The starting design was a nanobody that met its target, a carrier domain-containing protein from Thermobifida, through its long CDR3 loop, which lay across a mostly helical surface.

Target sequence: MALMNQIETLSAEILPLVAEKCEVPDEVALDTAFDSLDLDSLALVELSVQLTKKFGVEVTDDELFTAGSVARVAELLATKGAHS

Starting nanobody: EVQLLESGGGLVQAGDSLRLSCAASGRTSIIGTMGWFRQAPGKEREFVAAIFWSDGTTYYADSVKGRFTISRDNAKNTVYLQMNSLKPEDTAIYYCAALPYELPLLIGHEEVYQYWGQGTQVTVSS

A model of the two together, with the target as the first chain:
Amino acid sequence: MALMNQIETLSAEILPLVAEKCEVPDEVALDTAFDSLDLDSLALVELSVQLTKKFGVEVTDDELFTAGSVARVAELLATKGAHS
Amino acid sequence: EVQLLESGGGLVQAGDSLRLSCAASGRTSIIGTMGWFRQAPGKEREFVAAIFWSDGTTYYADSVKGRFTISRDNAKNTVYLQMNSLKPEDTAIYYCAALPYELPLLIGHEEVYQYWGQGTQVTVSS
Repeated sequence: MALMNQIETLSAEILPLVAEKCEVPDEVALDTAFDSLDLDSLALVELSVQLTKKFGVEVTDDELFTAGSVARVAELLATKGAHS
Repeated sequence: EVQLLESGGGLVQAGDSLRLSCAASGRTSIIGTMGWFRQAPGKEREFVAAIFWSDGTTYYADSVKGRFTISRDNAKNTVYLQMNSLKPEDTAIYYCAALPYELPLLIGHEEVYQYWGQGTQVTVSS
């Protein structure tokens, strides 16, 4: 599977998890900055637990904060060997 | 579909400068990142530089840092590679490439780039 297809597939699986934590889920796109979505520390911790369980690779809230968008989280997961 | 067309290659002397251009056409609204790769004869294609379309953040391979500058003109859907202090080891075919995302961790991985130009030859003689 091409690496870009993996990024797109992972993004599609991550996006709804981010959207469910947002006050305005319709504004969440693959490149939307998490800062613009008002995702607080608790939301990022909860998301890190969800992603760790879903993909079987360790993801921390600090890594989510640094990545800052769905596409960049998918990129991070791909570098850790996650598959969909 | 996005089409990329490189220009500006040629034969120069070591120490000279050269400026490459890459014009994008077609569905240019989907471009997230544009960049340059190069391939010397008998070697693997390697990352040179890239620029994010949204904010202009740039990335460079260590071998060109300080000598090459990537820039963009969003109105023309064009990126430029200013190459200063050229060396014989910079001799290669230079390829323009693009992808629809901004991916800091994979910026140098040619596998994520979906659109490619046909390349332009740069030859630096000693």

Residues are numbered sequentially along each chain, with no antibody numbering scheme. Every structure here, and every gain, loss or tie in binding, was computed rather than measured.

The nanobody's Y101 rested against the target's M4, E8 and L30 and hydrogen-bonded to E8. Its E102 made a salt bridge and a backbone hydrogen bond with the target's R72, which P104 also touched. Three leucines came next in the interface: L103 against the target's A71 and E75, L105 against E75, L76 and T79, and L106 against L3, E75 and T79. The last two also hydrogen-bonded to E75 through the backbone. Further along, the nanobody's E111, V112 and Q114 covered the target's L3 and M4. Every mutation below was in the nanobody, made on the running best and compared with it.

The first variant combined P104D and L106I, and its computed binding was far weaker. It could not be placed on the target with confidence, so there were no new contacts to read. Aspartate removed the proline ring beside the target's R72, while isoleucine changed the shape of the side chain lying on L3, E75 and T79. Either could have been responsible.

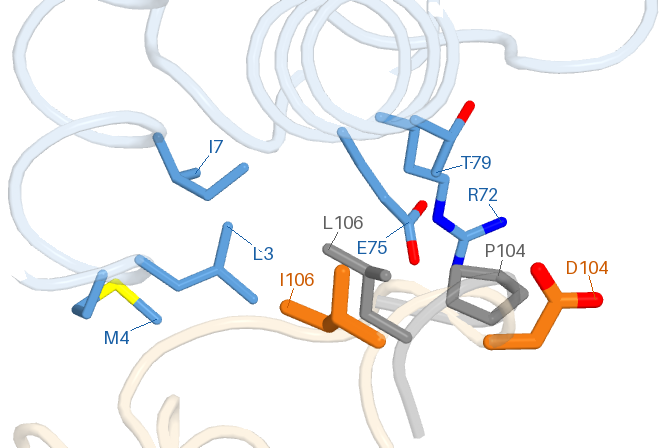
P104D and L106I laid onto the starting pose near the target's L3, R72, E75 and T79, with old side chains gray, new ones orange and target residues blue. Throughout, dashed lines are the polar contacts of just the one model drawn; the description keeps to bonds found in a majority of the models.

Following E102D and L106H, predicted binding was sharply reduced, again with no reliable pose. Aspartate kept the charge that had paired with the target's R72 but shortened its reach, and histidine put a polar ring where leucine had met L3 and T79. The two effects could not be separated.

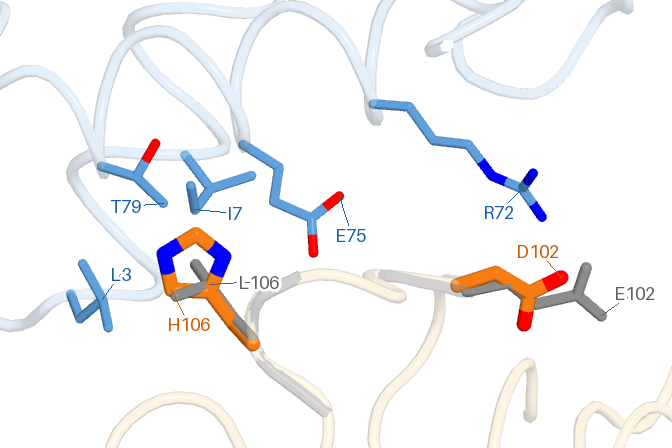
E102D and L106H laid onto the starting pose, with the target's L3, R72, E75 and T79.

Y101V together with P104Y was predicted to strengthen binding, and this variant became the running best. Valine gave up the tyrosine's contacts with the target's M4 and E8, kept L30 and picked up A71. Where proline had touched only R72, Y104 spread across A67, R72 and E75 and added a backbone hydrogen bond to E75. The nanobody's F52, in CDR2, also came against R72. Meanwhile E102 lost its salt bridge and made a backbone hydrogen bond to the target's D31, despite their like charges. Broader coverage around R72 may have outweighed the lost polar bonds.

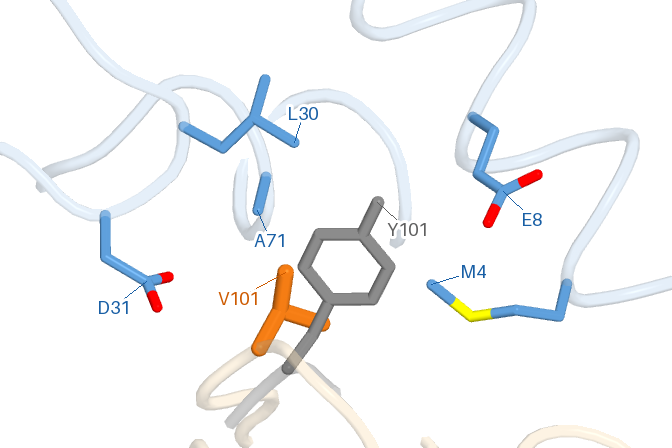
Y101V among the target's M4, E8, L30, D31 and A71.

For L103A, the calculation gave much weaker binding and no dependable pose. Leucine had lain against the target's A71 and E75, and alanine's lone methyl group probably could not fill that space.

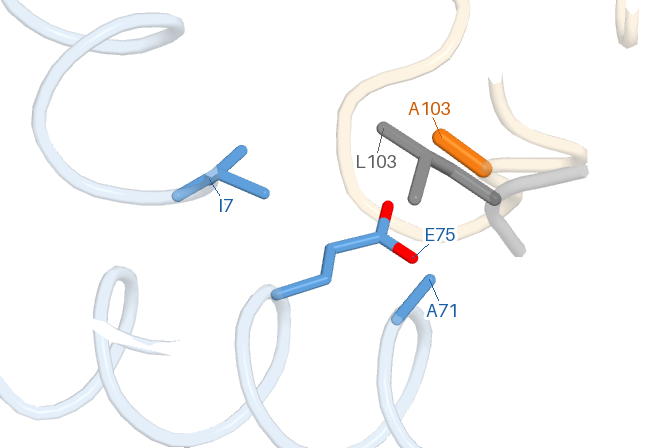
L103A with the target's I7, A71 and E75.

After L105Q, predicted binding fell steeply, and the model could not settle on a placement. Leucine had touched the target's E75 and L76, with a backbone hydrogen bond to E75. Glutamine can offer the same backbone, so the likelier problem was a polar amide where a hydrocarbon had covered L76.

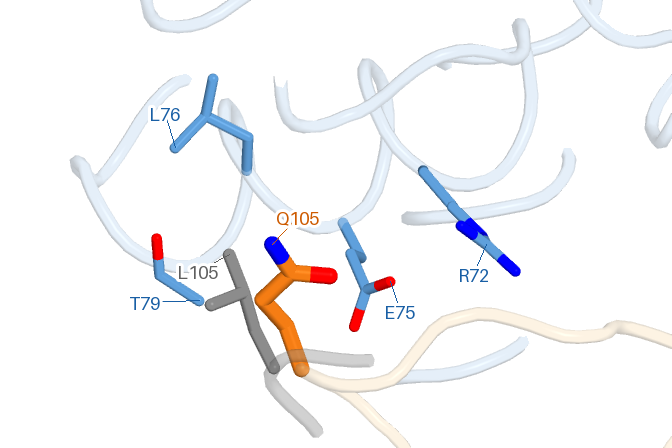
L105Q laid onto the earlier design's pose, with the target's R72, E75, L76 and T79.

L103Y was expected to weaken binding greatly. Tyrosine kept leucine's contacts with the target's A71 and E75 and reached I7, while the nanobody's L106 gained I7 and V112 gained M4. However, F52 came away from the target's R72 and V101 from L30. The larger ring may have shifted the loop, making new contacts at the expense of a better fit.

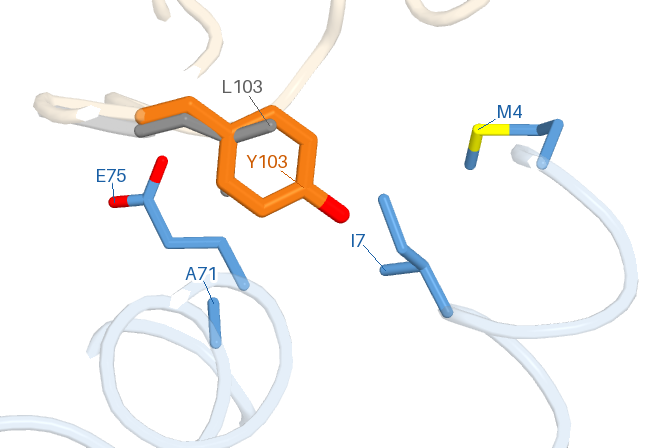
L103Y beside the target's M4, I7, A71 and E75.

With V101T, the computed result was weaker binding. Threonine is close to valine in shape, with a hydroxyl in place of one methyl. It hydrogen-bonded to the target's D31, but valine's contacts with L30 and A71 disappeared, and the neighboring L103 lost A71 too. The new bond apparently did not repay the lost nonpolar contact.

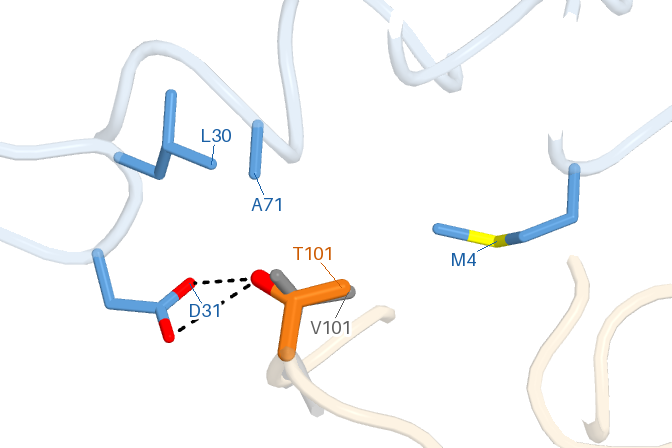
V101T with the target's M4, L30, D31 and A71.

Following L106I, this time alone, predicted binding was greatly reduced and the pose became uncertain. Leucine had fitted against the target's L3, E75 and T79 and made a backbone hydrogen bond to E75. Isoleucine is just as greasy but branches closer to the backbone, which may have disturbed that arrangement. This mutation could have been enough to explain the first variant's result, which leaves the effect of P104D unknown.

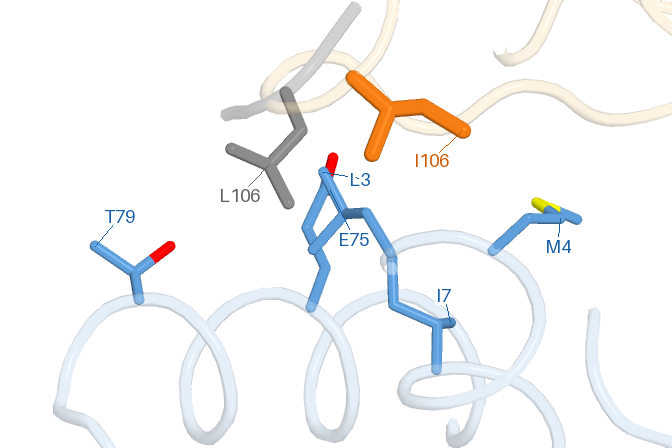
L106I near the target's L3, I7, E75 and T79.

V101E was predicted to weaken binding severely. Glutamate traded valine's contacts with the target's L30 and A71 for M4, and brought its negative charge close to E8. The nanobody's L103 and V112 also gained M4, but E102 lost its backbone hydrogen bonds to D31 and R72. Charge repulsion and a displaced loop were plausible causes.

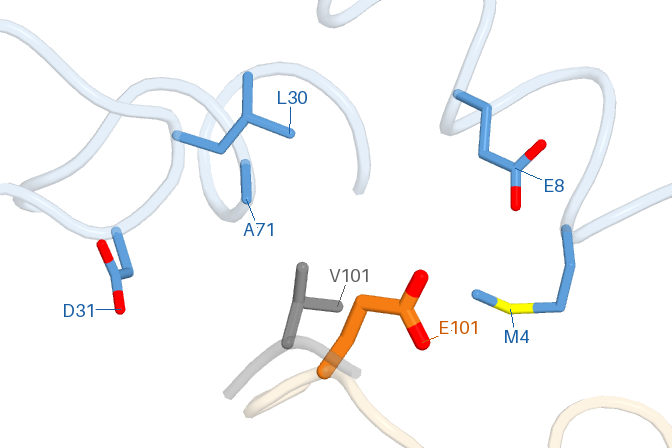
V101E among the target's M4, E8, L30, D31 and A71.

The computed outcome for L103W was far weaker binding, with no trustworthy pose. Tryptophan is much bulkier than the leucine that had sat against the target's A71 and E75. Taken with alanine and tyrosine, it suggested a site with a narrow tolerance for size.

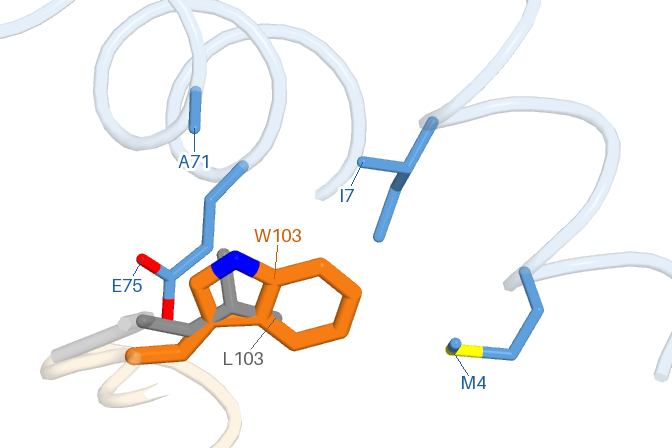
L103W with the target's M4, I7, A71 and E75.

After L103P, predicted binding was reduced. Proline lost leucine's contact with the target's A71 and only grazed R72 and E75, and the nanobody's F52 left R72. Its short ring seemed unable to fill the leucine's place, though it cost less than alanine had, so size was not the whole explanation.

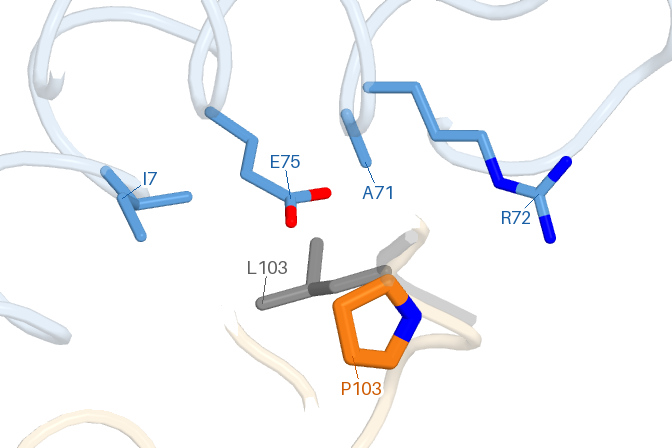
L103P near the target's I7, A71, R72 and E75.

Y104R with L105Y was expected to weaken binding drastically, and no convincing pose emerged. The original residues had together covered the target's A67, R72, E75 and L76. Arginine might have been repelled by R72, or tyrosine might have been too large beside L76, but the pair could not distinguish these possibilities.

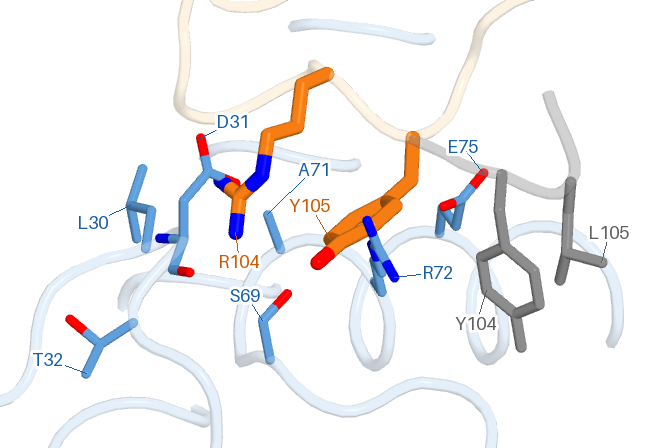
Y104R and L105Y laid onto the earlier design's pose, with the target's D31, A71, R72 and E75.

For Y104P, a return to the starting residue, the calculation gave weaker binding. Proline touched only the target's R72, losing A67, E75 and the backbone hydrogen bond, which proline has no amide hydrogen to donate. The nanobody's F52 left R72, while E102 left D31 and recovered its salt bridge with R72, and L106 gained I7. Because V101 stayed in place, this variant isolated a predicted benefit from Y104, even at the price of that salt bridge.

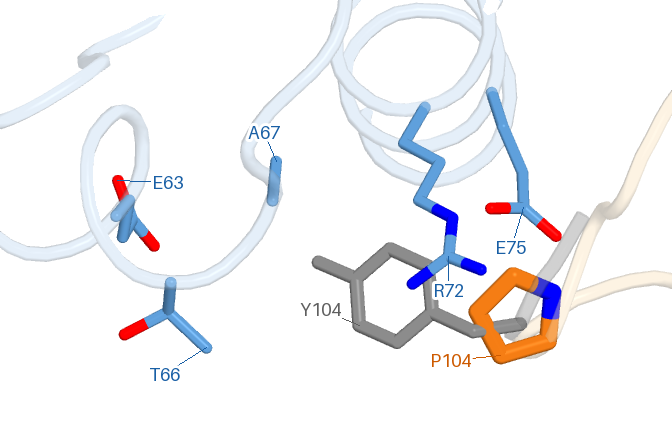
Y104P with the target's T66, A67, R72 and E75.

Following V101M and L106Y, predicted binding was enhanced, and both were carried into the new running best. Methionine kept valine's contact with the target's A71 and exchanged L30 for M4. Y106 retained all of leucine's contacts, including the backbone hydrogen bond to E75, and added I7. The nanobody's L103 also reached I7, and V112 reached M4. Fuller coverage of this nonpolar patch was a reasonable explanation, though neither mutation could claim it alone.

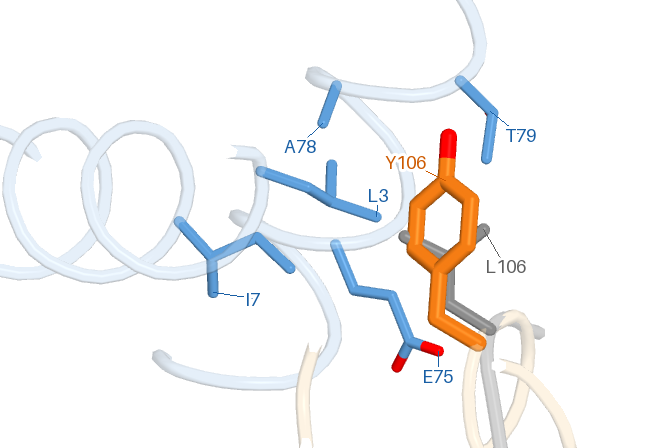
L106Y against the target's L3, I7, E75, A78 and T79.

Y104M with Y106R was predicted to weaken binding heavily. Both positions kept their backbone hydrogen bonds to the target's E75. But methionine lost the tyrosine's packing against A67, R72 and E75, and arginine held L3 and E75 while losing I7 and T79. The backbone bonds were evidently not enough without well-fitted side chains, and no salt bridge appeared between the new arginine and E75.

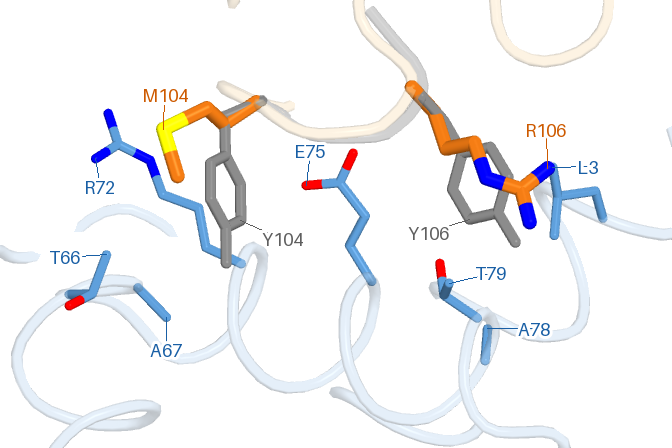
Y104M and Y106R with the target's L3, A67, R72, E75 and T79.

F52W gave tighter computed binding and became the running best. This CDR2 residue lay against the target's R72 both before and after, so the contacts alone did not explain the gain. Tryptophan's larger, electron-rich ring system may simply be a better surface for an arginine.

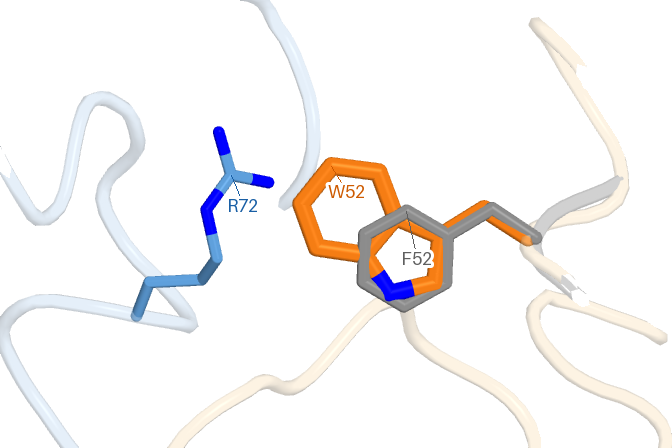
F52W beside the target's R72.

After E102L and Y106D, predicted binding dropped sharply and the placement was unreliable. Leucine removed the like-charge pairing with the target's D31, which might have been expected to help. Aspartate, however, replaced a ring covering L3, I7 and T79 with a short acid next to E75. That looked the likelier cause, although neither mutation was tried alone.

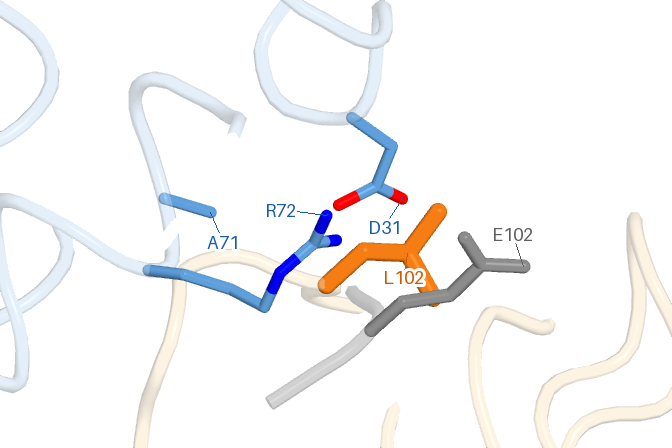
E102L laid onto the earlier design's pose, with the target's D31, A71 and R72.

Y106L was predicted to leave binding about unchanged, so the running best kept its tyrosine. Leucine held the target's L3, E75 and T79 and the backbone hydrogen bond, but it lost I7, as did the nanobody's L103. L99 replaced P100 against the target's M4, and E102 regained a backbone hydrogen bond to R72. The tie suggested that V101M had supplied much of the earlier joint gain, though this comparison was made with W52 present.

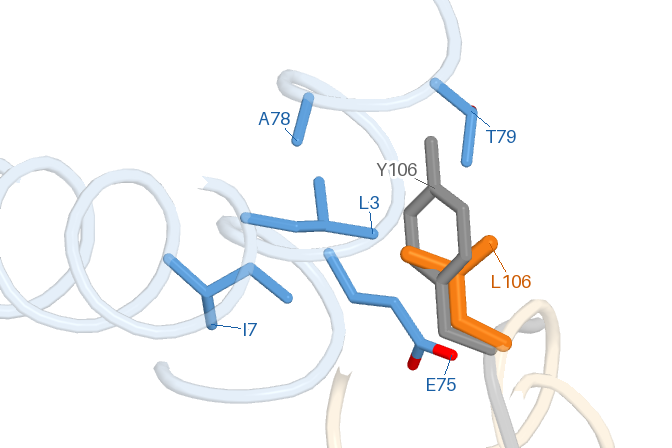
Y106L with the target's L3, I7, E75, A78 and T79.

For E111S with V112Y, the computed result was far weaker binding and no credible pose. Both original residues had touched the target's L3. Serine may have been too short to reach it, or tyrosine too bulky to fit beside it.

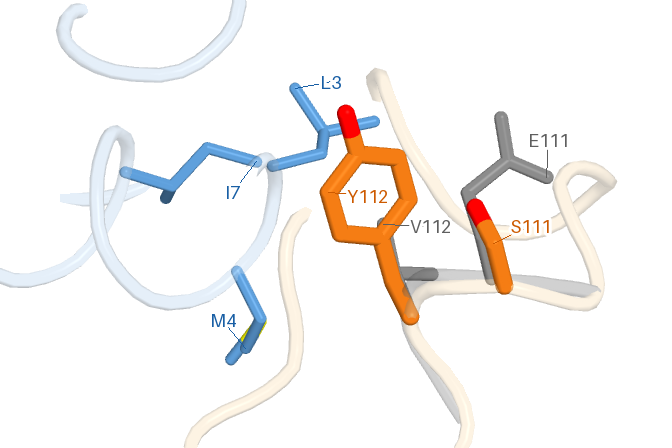
E111S and V112Y laid onto the earlier design's pose, with the target's L3, M4 and I7.

The best design overall carried F52W, Y101M, P104Y and L106Y. It was predicted to bind far better than the starting nanobody, with a confidently modelled interface.

Final nanobody: EVQLLESGGGLVQAGDSLRLSCAASGRTSIIGTMGWFRQAPGKEREFVAAIWWSDGTTYYADSVKGRFTISRDNAKNTVYLQMNSLKPEDTAIYYCAALPMELYLYIGHEEVYQYWGQGTQVTVSS

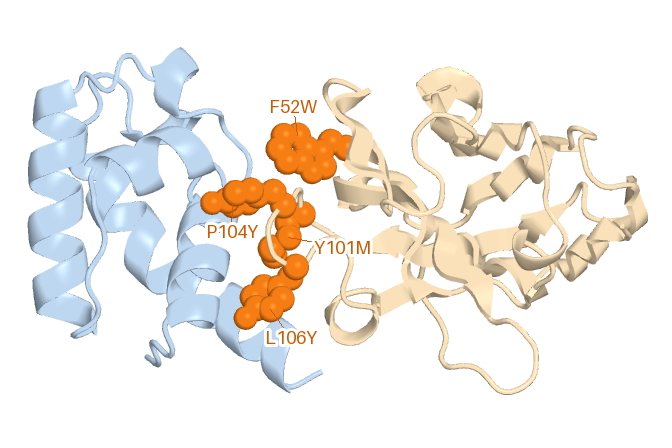
The whole final complex, with the target pale blue, the nanobody pale orange and the side chains that differ from the start as orange spheres.

For this target, the predictions favor a CDR3 that covers the nonpolar surface of L3, M4, I7, A71 and L76, while nanobody positions 104 to 106 make backbone hydrogen bonds to the target's E75. They favor aromatic rings around the target's R72, with tyrosine at nanobody position 104 and tryptophan at 52, even over keeping E102's salt bridge. Position 101 did best with a nonpolar side chain, methionine in the final design. Leucine was preferred to everything else tried at 103 and 105, and either leucine or tyrosine suited 106.

The predictions argue against threonine or an acid at 101, shrinking or enlarging 103, a polar amide at 105, proline at 104 and isoleucine at 106. Charged residues at 104 or 106, histidine at 106, and changes at 102, 111 and 112 appeared only in unfavorable pairs, so those warnings are less certain. Throughout, a new hydrogen bond or an extra contact was a poor trade when it cost the close fit of the loop's nonpolar side chains.